Fitting a helical minibinder to a DUF2508 protein

One phenylalanine on the target lies within reach of both binder helices, amid a stretch of tyrosines and aliphatic side chains bordered by charges. The target is a DUF2508 domain-containing protein from Eubacteriales, and the binder is an 85-residue minibinder. All structures and binding outcomes here are computational predictions, and none has been measured.

Target: MAIFKKEQTQKPAGEASSFTRRQLLEDLYLTKNALDTAYANFEAVVDPDLIDCYTYEIYSVQKRYKFLLEQAKQMDLQTFF

Starting binder: MSEEERRERIREAIEEEERQARRRERLLGILAEQPEENIEIVAEGGGEEAEEIASWLKRLKSSVERFRKRVREYSAKKIAAILRQ

The predicted pose of the binder on its target:
């Protein structure tokens, strides 16, 4: 039987919060860099299909950045910035 | 091809480009407002790092606005080229 293991991780203080915080900080950093790169490509574009392509890409990456910021907010933004 | 057929083809091409320009402008408008939402979230944190992220997000908004201008200019040039057919 494939048992989907649910960890009893709800609101543990200390180490679990630190691990989750570290991963979220890394994801925020990586997504920020991806956004900078996408904007650089965006500014160089003149082809209409690439204009559309990069517009959708940047929209997607900005939504991901917003999601990560919302997660950081739930964990108290002062511990991240 | 008759002159009437040529003019109708030109009209249809301009209408299509105008539809695409409106679609792009709407999407880019949404894109330009996303950094503002994130600035508000980051500002709740306070401190020097939050100010640095907010400044970076303001620069992203400026980049979108510059790109919106370029896309408008592209559309205008394309329409002008269609009219010269």
């Amino acid at each position: 039987m494939a048992i989907f293991k649910k960890e009893q991780t709800q609101k543990p203080a200390g180490e679990a919060s630190s691990f989750t915080r570290r991963q979220l900080l890394e994801d925020l950093y990586l997504t920020k860099n991806a956004l900078d790169t996408a904007y650089a490509n965006f500014e160089a574009v003149v082809d209409p299909d690439l204009i559309d392509c990069y517009t959708y890409e940047i929209y997607s990456v900005q939504k991901r950045y917003k999601f990560l910021l919302e997660q950081a907010k739930q964990m108290d933004l002062q511990t991240f910035f | 091809m008759s002159e009437e057929e040529r003019r109708e083809r030109i009209r249809e091409a301009i209408e299509e480009e105008e539809r695409q320009a409106r679609r792009r402008e709407r999407l880019l408008g949404i894109l330009a407002e996303q950094p503002e939402e994130n600035i508000e979230i980051v500002a709740e944190g306070g401190g020097e790092e939050a100010e640095e992220i907010a400044s970076w997000l303001k620069r992203l908004k400026s980049s979108v606005e510059r790109f919106r201008k370029r896309v408008r200019e592209y559309s205008a040039k394309k329409i002008a080229a269609i009219l010269r057919q």

That phenylalanine is F42. The binder's first helix runs past the target's D52, Y59, Q62 and L69, while its second passes F81, Y39, E43 and P48. Edited residues always belong to the binder, and the residues they touch belong to the target. Each round starts from the best design so far, initially the starting binder.

We begin with R24→Y / L28→T. R24 forms a salt bridge with the target's D52, and L28 grazes F42 and T55. Should the binder carry these edits, its affinity is predicted to fall. Y24 lies against I51 and D52 and hydrogen-bonds to D52 and the P48 backbone, while T28 only brushes T55. These contacts may not repay the lost charge pair and leucine.

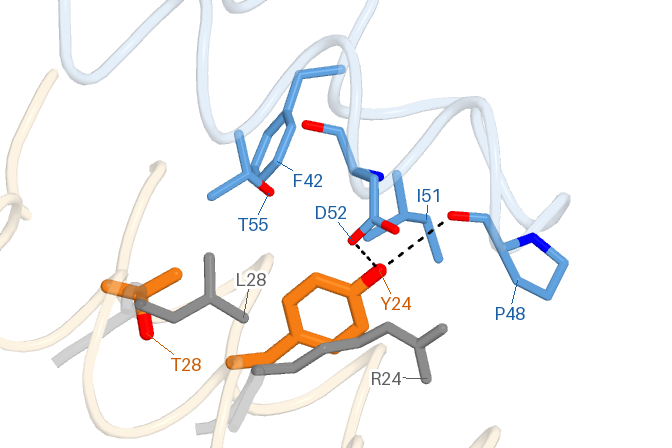
R24→Y / L28→T near target F42, P48, I51, D52 and T55, with old side chains gray, new ones orange and target residues blue. Each close-up shows one of several predicted models, with close polar atoms joined by dashes; the description keeps to bonds found in a majority of the models.

R24→Q / L28→E replaces the same D52 salt bridge and lightly touching leucine. The modelled binder badly underperforms the starting design. It has no reliable pose, so its contacts cannot be read. Trading a positive charge for a negative one near the acidic D52 is a plausible cause.

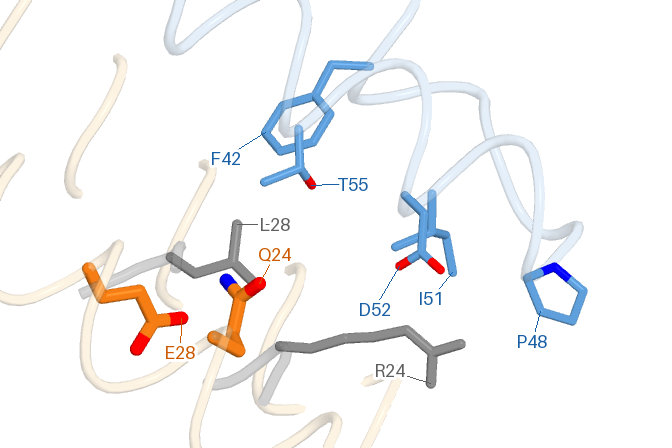
R24→Q / L28→E overlaid on the earlier pose, near target F42, I51, D52 and T55.

Next comes L27→A / E49→L / W56→K. L27 touches the target's Y56 and E49 its F81, while the binder's W56 rests against K32, L35, D36 and Y65 and hydrogen-bonds to D36. With these edits, the complex is expected to form far less readily. Again no trustworthy pose emerges. Losing the broad tryptophan ring is a natural suspect, though its effect is not isolated.

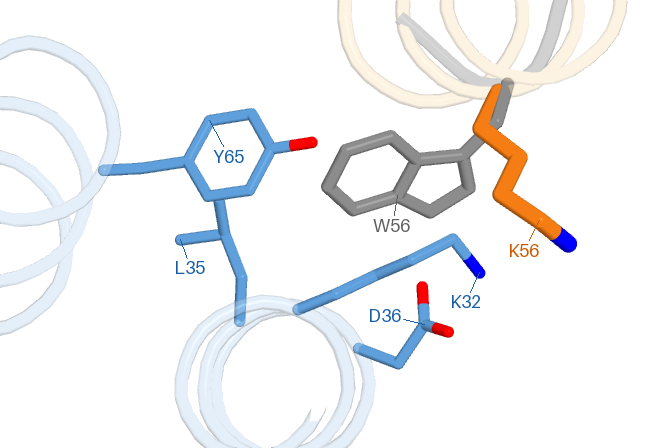
W56→K overlaid on the earlier pose, with target K32, L35, D36 and Y65.

In R24→N / Q34→D, the arginine paired with D52 changes along with a glutamine that lies against Y59 and hydrogen-bonds to Q62. I read the prediction as a loss for binding. N24 hardly reaches D52. D34 finds a salt bridge with K63 and still touches Q62, but gives up Y59 and the hydrogen bond, probably a poor exchange.

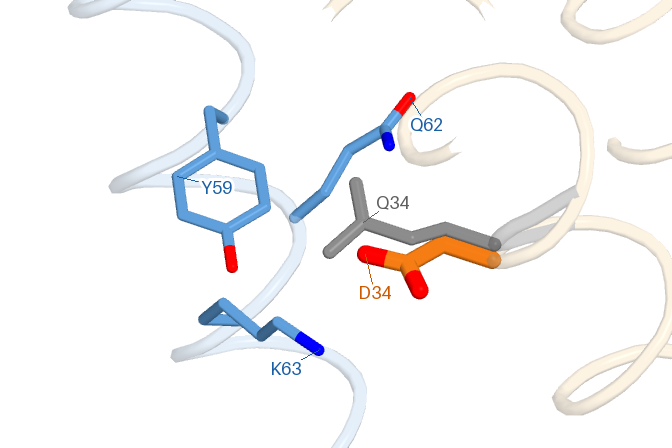
Q34→D with target Y59, Q62 and K63.

R24→H / F67→M pairs another replacement of the D52 salt bridge with a change to the ring that contacts F42 and I51. Relative to the starting design, the computed association strengthens, and both edits are carried forward. H24 hydrogen-bonds to D52 and nestles against P48 and I51, while M67 meets F42 and E43. The pose shifts, bringing the binder's Q20 to P48 and its P35 to Q62. A compact ring and a flexible methionine may let the helices settle better, but neither earns the credit alone.

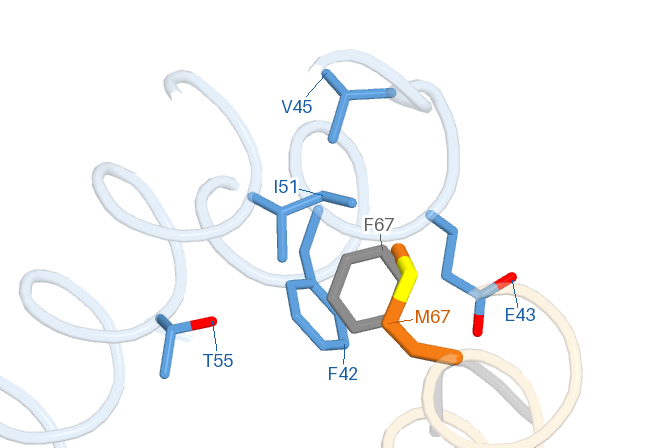
F67→M with target F42, E43, V45, I51 and T55.

The next round tries L28→V / Q34→N. L28 now rests on F42, and Q34 contacts and hydrogen-bonds to both Y59 (at its backbone) and Q62. If the binder carries this pair, its predicted affinity drops sharply. V28 meets I58 and makes a backbone hydrogen bond to Q62, whereas N34 keeps no steady contact, and the binder's P35 leaves Q62. The shorter side chains seem unable to hold the first helix as before.

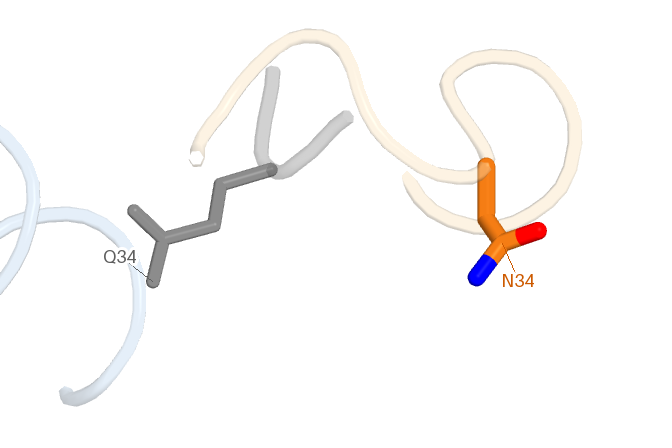
Q34→N, with the old binder overlaid on the new pose and no target residue near enough to draw.

Q34→D / E49→R / R70→K alters the glutamine at Y59 and Q62, the glutamate at F81, and an arginine that hydrogen-bonds to the backbone of E43 and V45. In the model, this binder underperforms the best design so far. D34 again trades Y59 for K63, R49 still touches F81, and K70 bonds only to E43. Lysine lacks arginine's forked tip, which probably explains the missing link to V45.

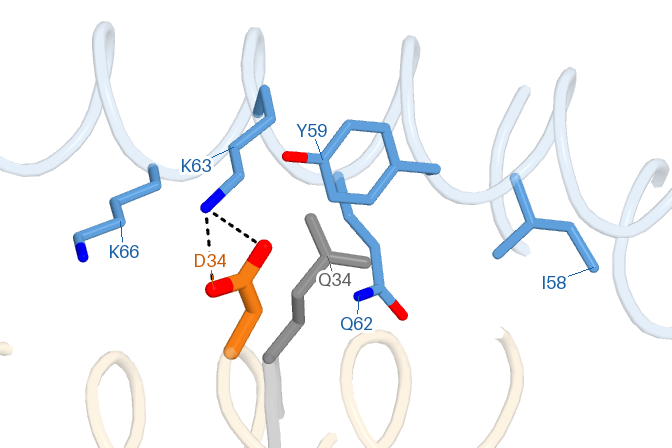
Q34→D with target I58, Y59, Q62, K63 and K66.

With Q34→S / S63→Y, that glutamine changes alongside a serine that touches Y39 and hydrogen-bonds to E43. The complex is predicted to form less readily. S34 keeps contact with Y59 and a hydrogen bond to Q62, but loses the bond to the Y59 backbone. Y63 touches only Y39, and the binder's E37 loses its salt bridge with K66. The loss of polar links may be the cost.

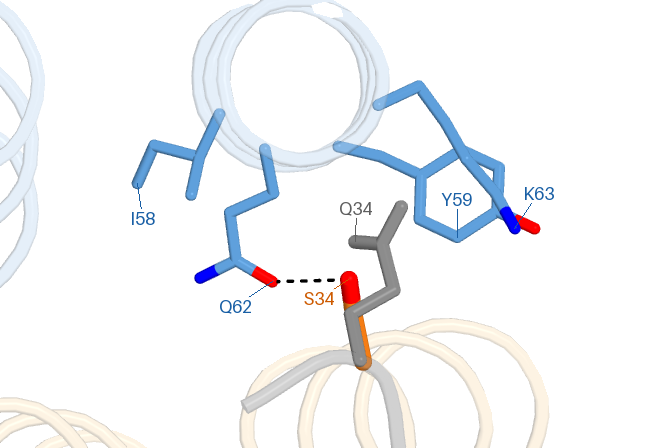
Q34→S with target I58, Y59, Q62 and K63.

R23→N / S63→L replaces another arginine paired with D52, together with the serine bonded to E43. As I see it, this is a predicted loss for binding. N23 has no lasting contact. L63 fits against Y39, F42 and E43 but offers no side-chain hydrogen bond, so the added nonpolar contact apparently fails to cover what both positions give up.

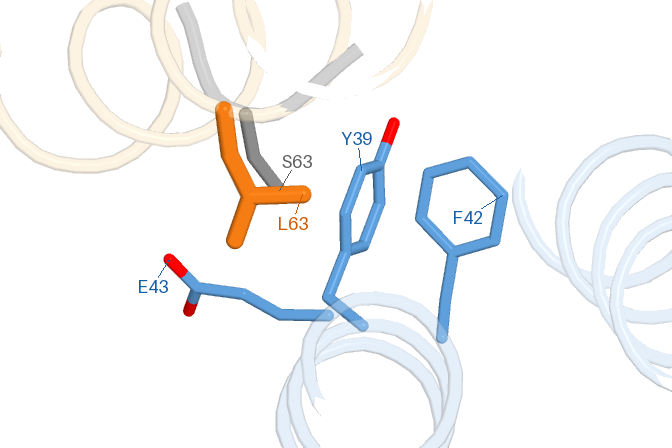
S63→L with target Y39, F42 and E43.

Then comes E49→L / L60→V, at residues touching F81 and Y39 respectively. Compared with the best design so far, the modelled association weakens. Both new residues keep those partners, but the binder's I53 leaves K32 and its S63 loses the hydrogen bond to E43. Valine is shorter and less suited to helices than leucine, and may subtly disturb how the second helix sits.

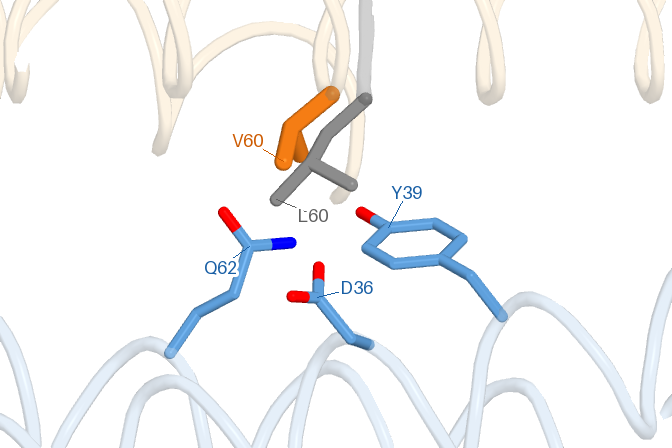
L60→V with target D36, Y39 and Q62.

I53→P / S63→A changes an isoleucine lying against K32 and F81, plus the serine at Y39 and E43. Should the binder take these edits, its affinity is expected to fall steeply. P53 has no steady partner, A63 touches F42 instead, and the pose shifts, costing contacts with Q62 and K66. Proline lacks the backbone hydrogen that a helix needs, so it may distort the binder well beyond its own position.

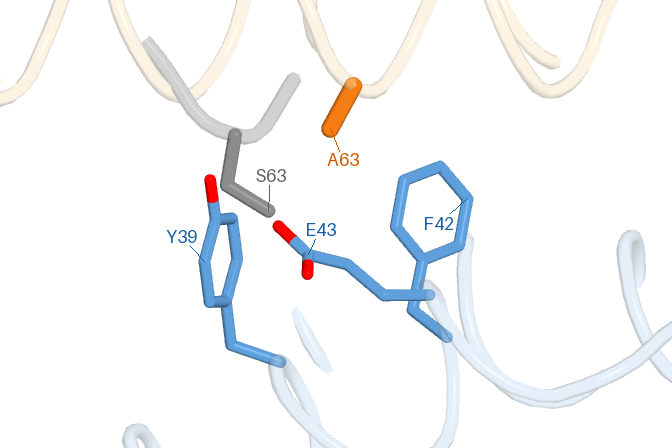
S63→A with target Y39, F42 and E43.

In P35→Q / I41→W / R70→V, the old residues are a proline at Q62, an isoleucine against K66, L69 and E70, and the arginine holding the E43 and V45 backbone. The binder is predicted to trail the best design so far. Q35 hydrogen-bonds to Q62, and W41 spreads over L69, A72, K73, Q78 and F81. But V70 loses its hold, and the binder's Q20 and H24 leave P48. Gains at one end of the site may be outweighed by loosening at the other.

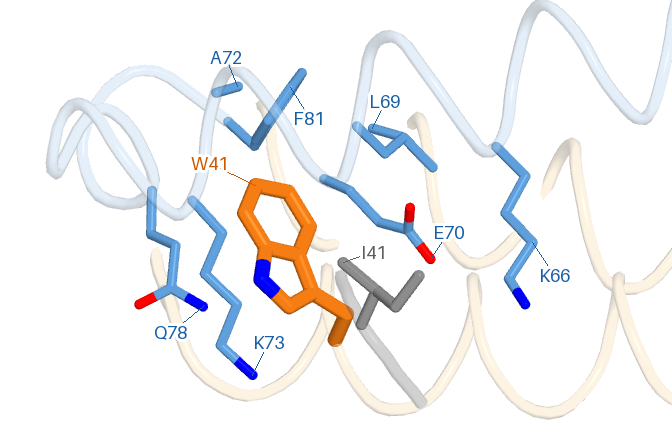
I41→W with target K66, L69, E70, A72, K73, Q78 and F81.

L28→F / L60→H puts rings in place of the leucines touching F42 and Y39. The modelled complex forms much less readily. F28 reaches F42 and I51, and H60 reaches L35 and Y39, yet the binder's Q34 loses its hydrogen bond to Q62 and its I53 leaves K32. Rigid rings may prop the surfaces apart, although the contacts do not fully explain so large a drop.

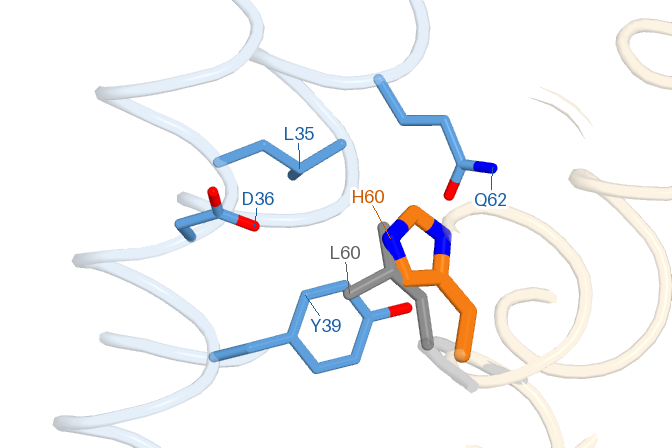
L60→H with target L35, D36, Y39 and Q62.

N38→D / I41→N / E44→A involves the end of the first helix, where N38 touches K66 and L69, I41 touches these and E70, and E44 pairs with K73. I take the prediction as a large loss for binding. D38 keeps only K66, N41 makes just a backbone hydrogen bond to K73, and A44 has no steady contact. Uncovering the nonpolar L69 while removing a salt bridge is the likely cost.

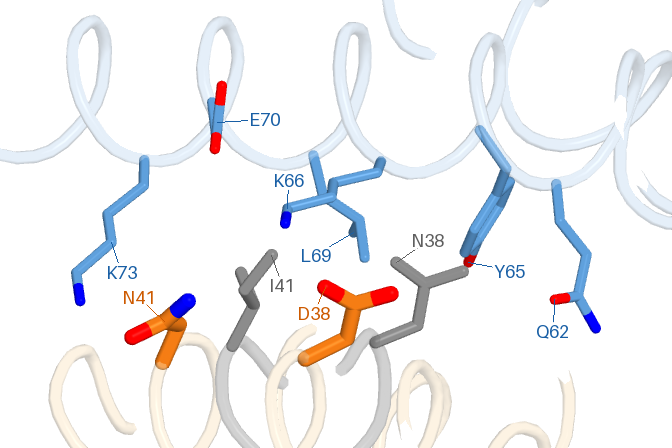
N38→D / I41→N with target Q62, Y65, K66, L69, E70 and K73.

H24→N / Q34→D replaces the histidine at P48, I51 and D52 and the glutamine at Y59 and Q62. Against the best design so far, the computed association weakens. N24 keeps the hydrogen bond to D52 but loses P48 and I51, while D34 again pairs with K63 and leaves Y59. Both give up nonpolar contact, which polar links alone seem not to replace.

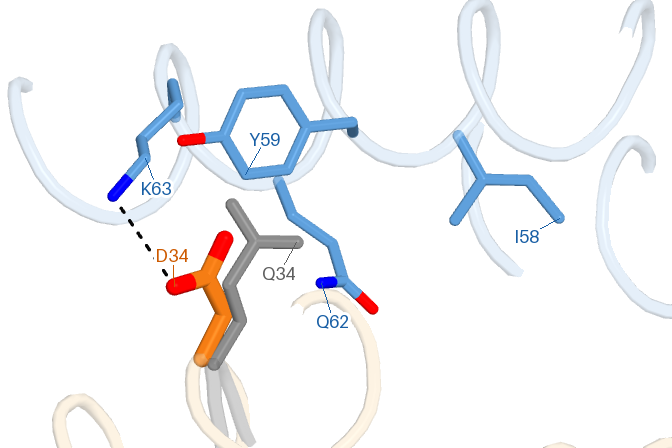
Q34→D with target I58, Y59, Q62 and K63.

Next is A50→K / I53→K. A50 skims F81, and I53 lies against F81 and K32. If the binder carries both lysines, its predicted affinity plunges. No dependable pose is found. Placing positive charges beside the target's K32 and an aromatic ring could bring both repulsion and a penalty for shedding water.

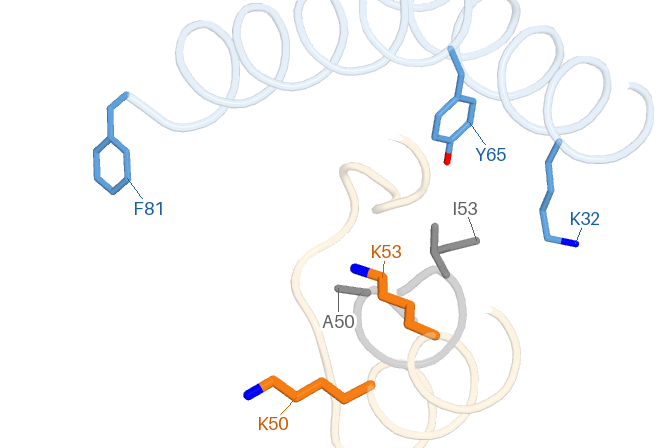
A50→K / I53→K with target K32, Y65 and F81.

Q20→R / H24→Y / Q34→D changes the glutamine touching P48, the histidine at P48, I51 and D52, and the glutamine at Y59 and Q62. The modelled binder falls far short of the best design so far. R20 bonds to the P48 backbone, Y24 holds D52 but loses P48 and I51, and D34 retains only its salt bridge with K63. That bridge has appeared with every D34, apparently without making up for the lost glutamine.

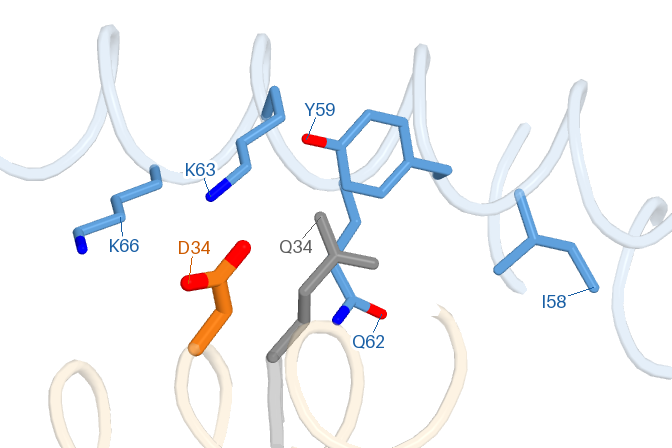
Q34→D with target I58, Y59, Q62, K63 and K66.

H24→M / L27→M / N38→M replaces the same histidine, a leucine touching the target's Y56, and an asparagine touching K66 and L69. The complex is predicted to form more readily, and all three edits are carried forward. M24 lies against I51 and D52 without a hydrogen bond, M27 spans T55 and Y56, and M38 extends across Q62, Y65, K66 and L69. Methionine's flexible, nonpolar chain probably molds to these surfaces, though the individual contributions are unknown.

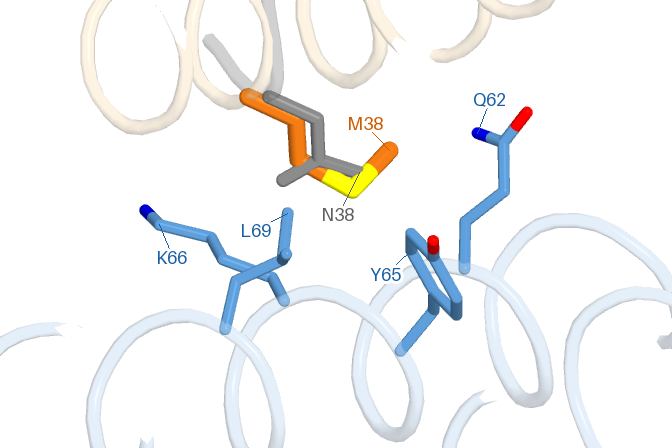
N38→M with target Q62, Y65, K66 and L69.

Q20→R / M24→H changes a glutamine that now has no steady contact and the methionine at I51 and D52. To my eye, the prediction makes this a non-event for binding, and the edits are not kept. R20 also finds no partner, and H24 touches the same residues as M24. This suggests that histidine and methionine serve about equally here, and that the previous gain owes more to M27, M38 or both.

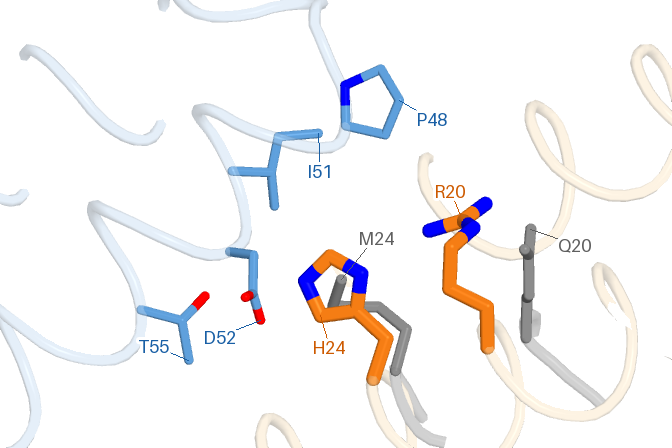
M24→H / Q20→R with target P48, I51, D52 and T55.

The best design overall carries R24→M / L27→M / N38→M / F67→M. It is predicted to bind better than the starting design, with a confidently modelled interface.

Final binder: MSEEERRERIREAIEEEERQARRMERMLGILAEQPEEMIEIVAEGGGEEAEEIASWLKRLKSSVERMRKRVREYSAKKIAAILRQ

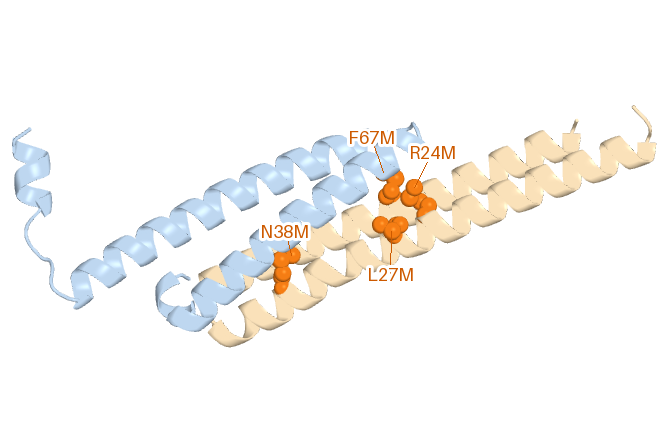
The whole final complex, with the target pale blue, the binder pale orange and side chains that differ from the start as orange spheres.

For this target, the predictions favor flexible nonpolar side chains held in register by polar links, though grouped edits make each preference an inference. On the binder's first helix, they favor methionine or histidine at 24 beside the target's I51 and D52, methionine at 27 and 38, and leucine at 28 near F42. The binder's L31 covers the target's T55, I58 and Y59, and its I41 and V42 cover L69. Glutamine at 34 suits Y59 and Q62, while the binder's R23, E37 and E44 supply charges opposite D52, K66 and K73.

On the second helix, the favored design keeps I53 at the target's K32 and F81, W56 at L35, D36 and Y65, L60 at Y39, and M67 at F42 and I51. A small hydrogen-bonding side chain at 63 suits E43, and arginine at 70 reaches the E43 and V45 backbone. The predictions argue against shortening Q34, putting lysine at 53 or 56, putting proline at 53, adding rings at 28 and 60 together, or placing small polar residues where the binder covers L69. An extra salt bridge or a larger side chain is not enough in these models when existing contacts are lost along the way.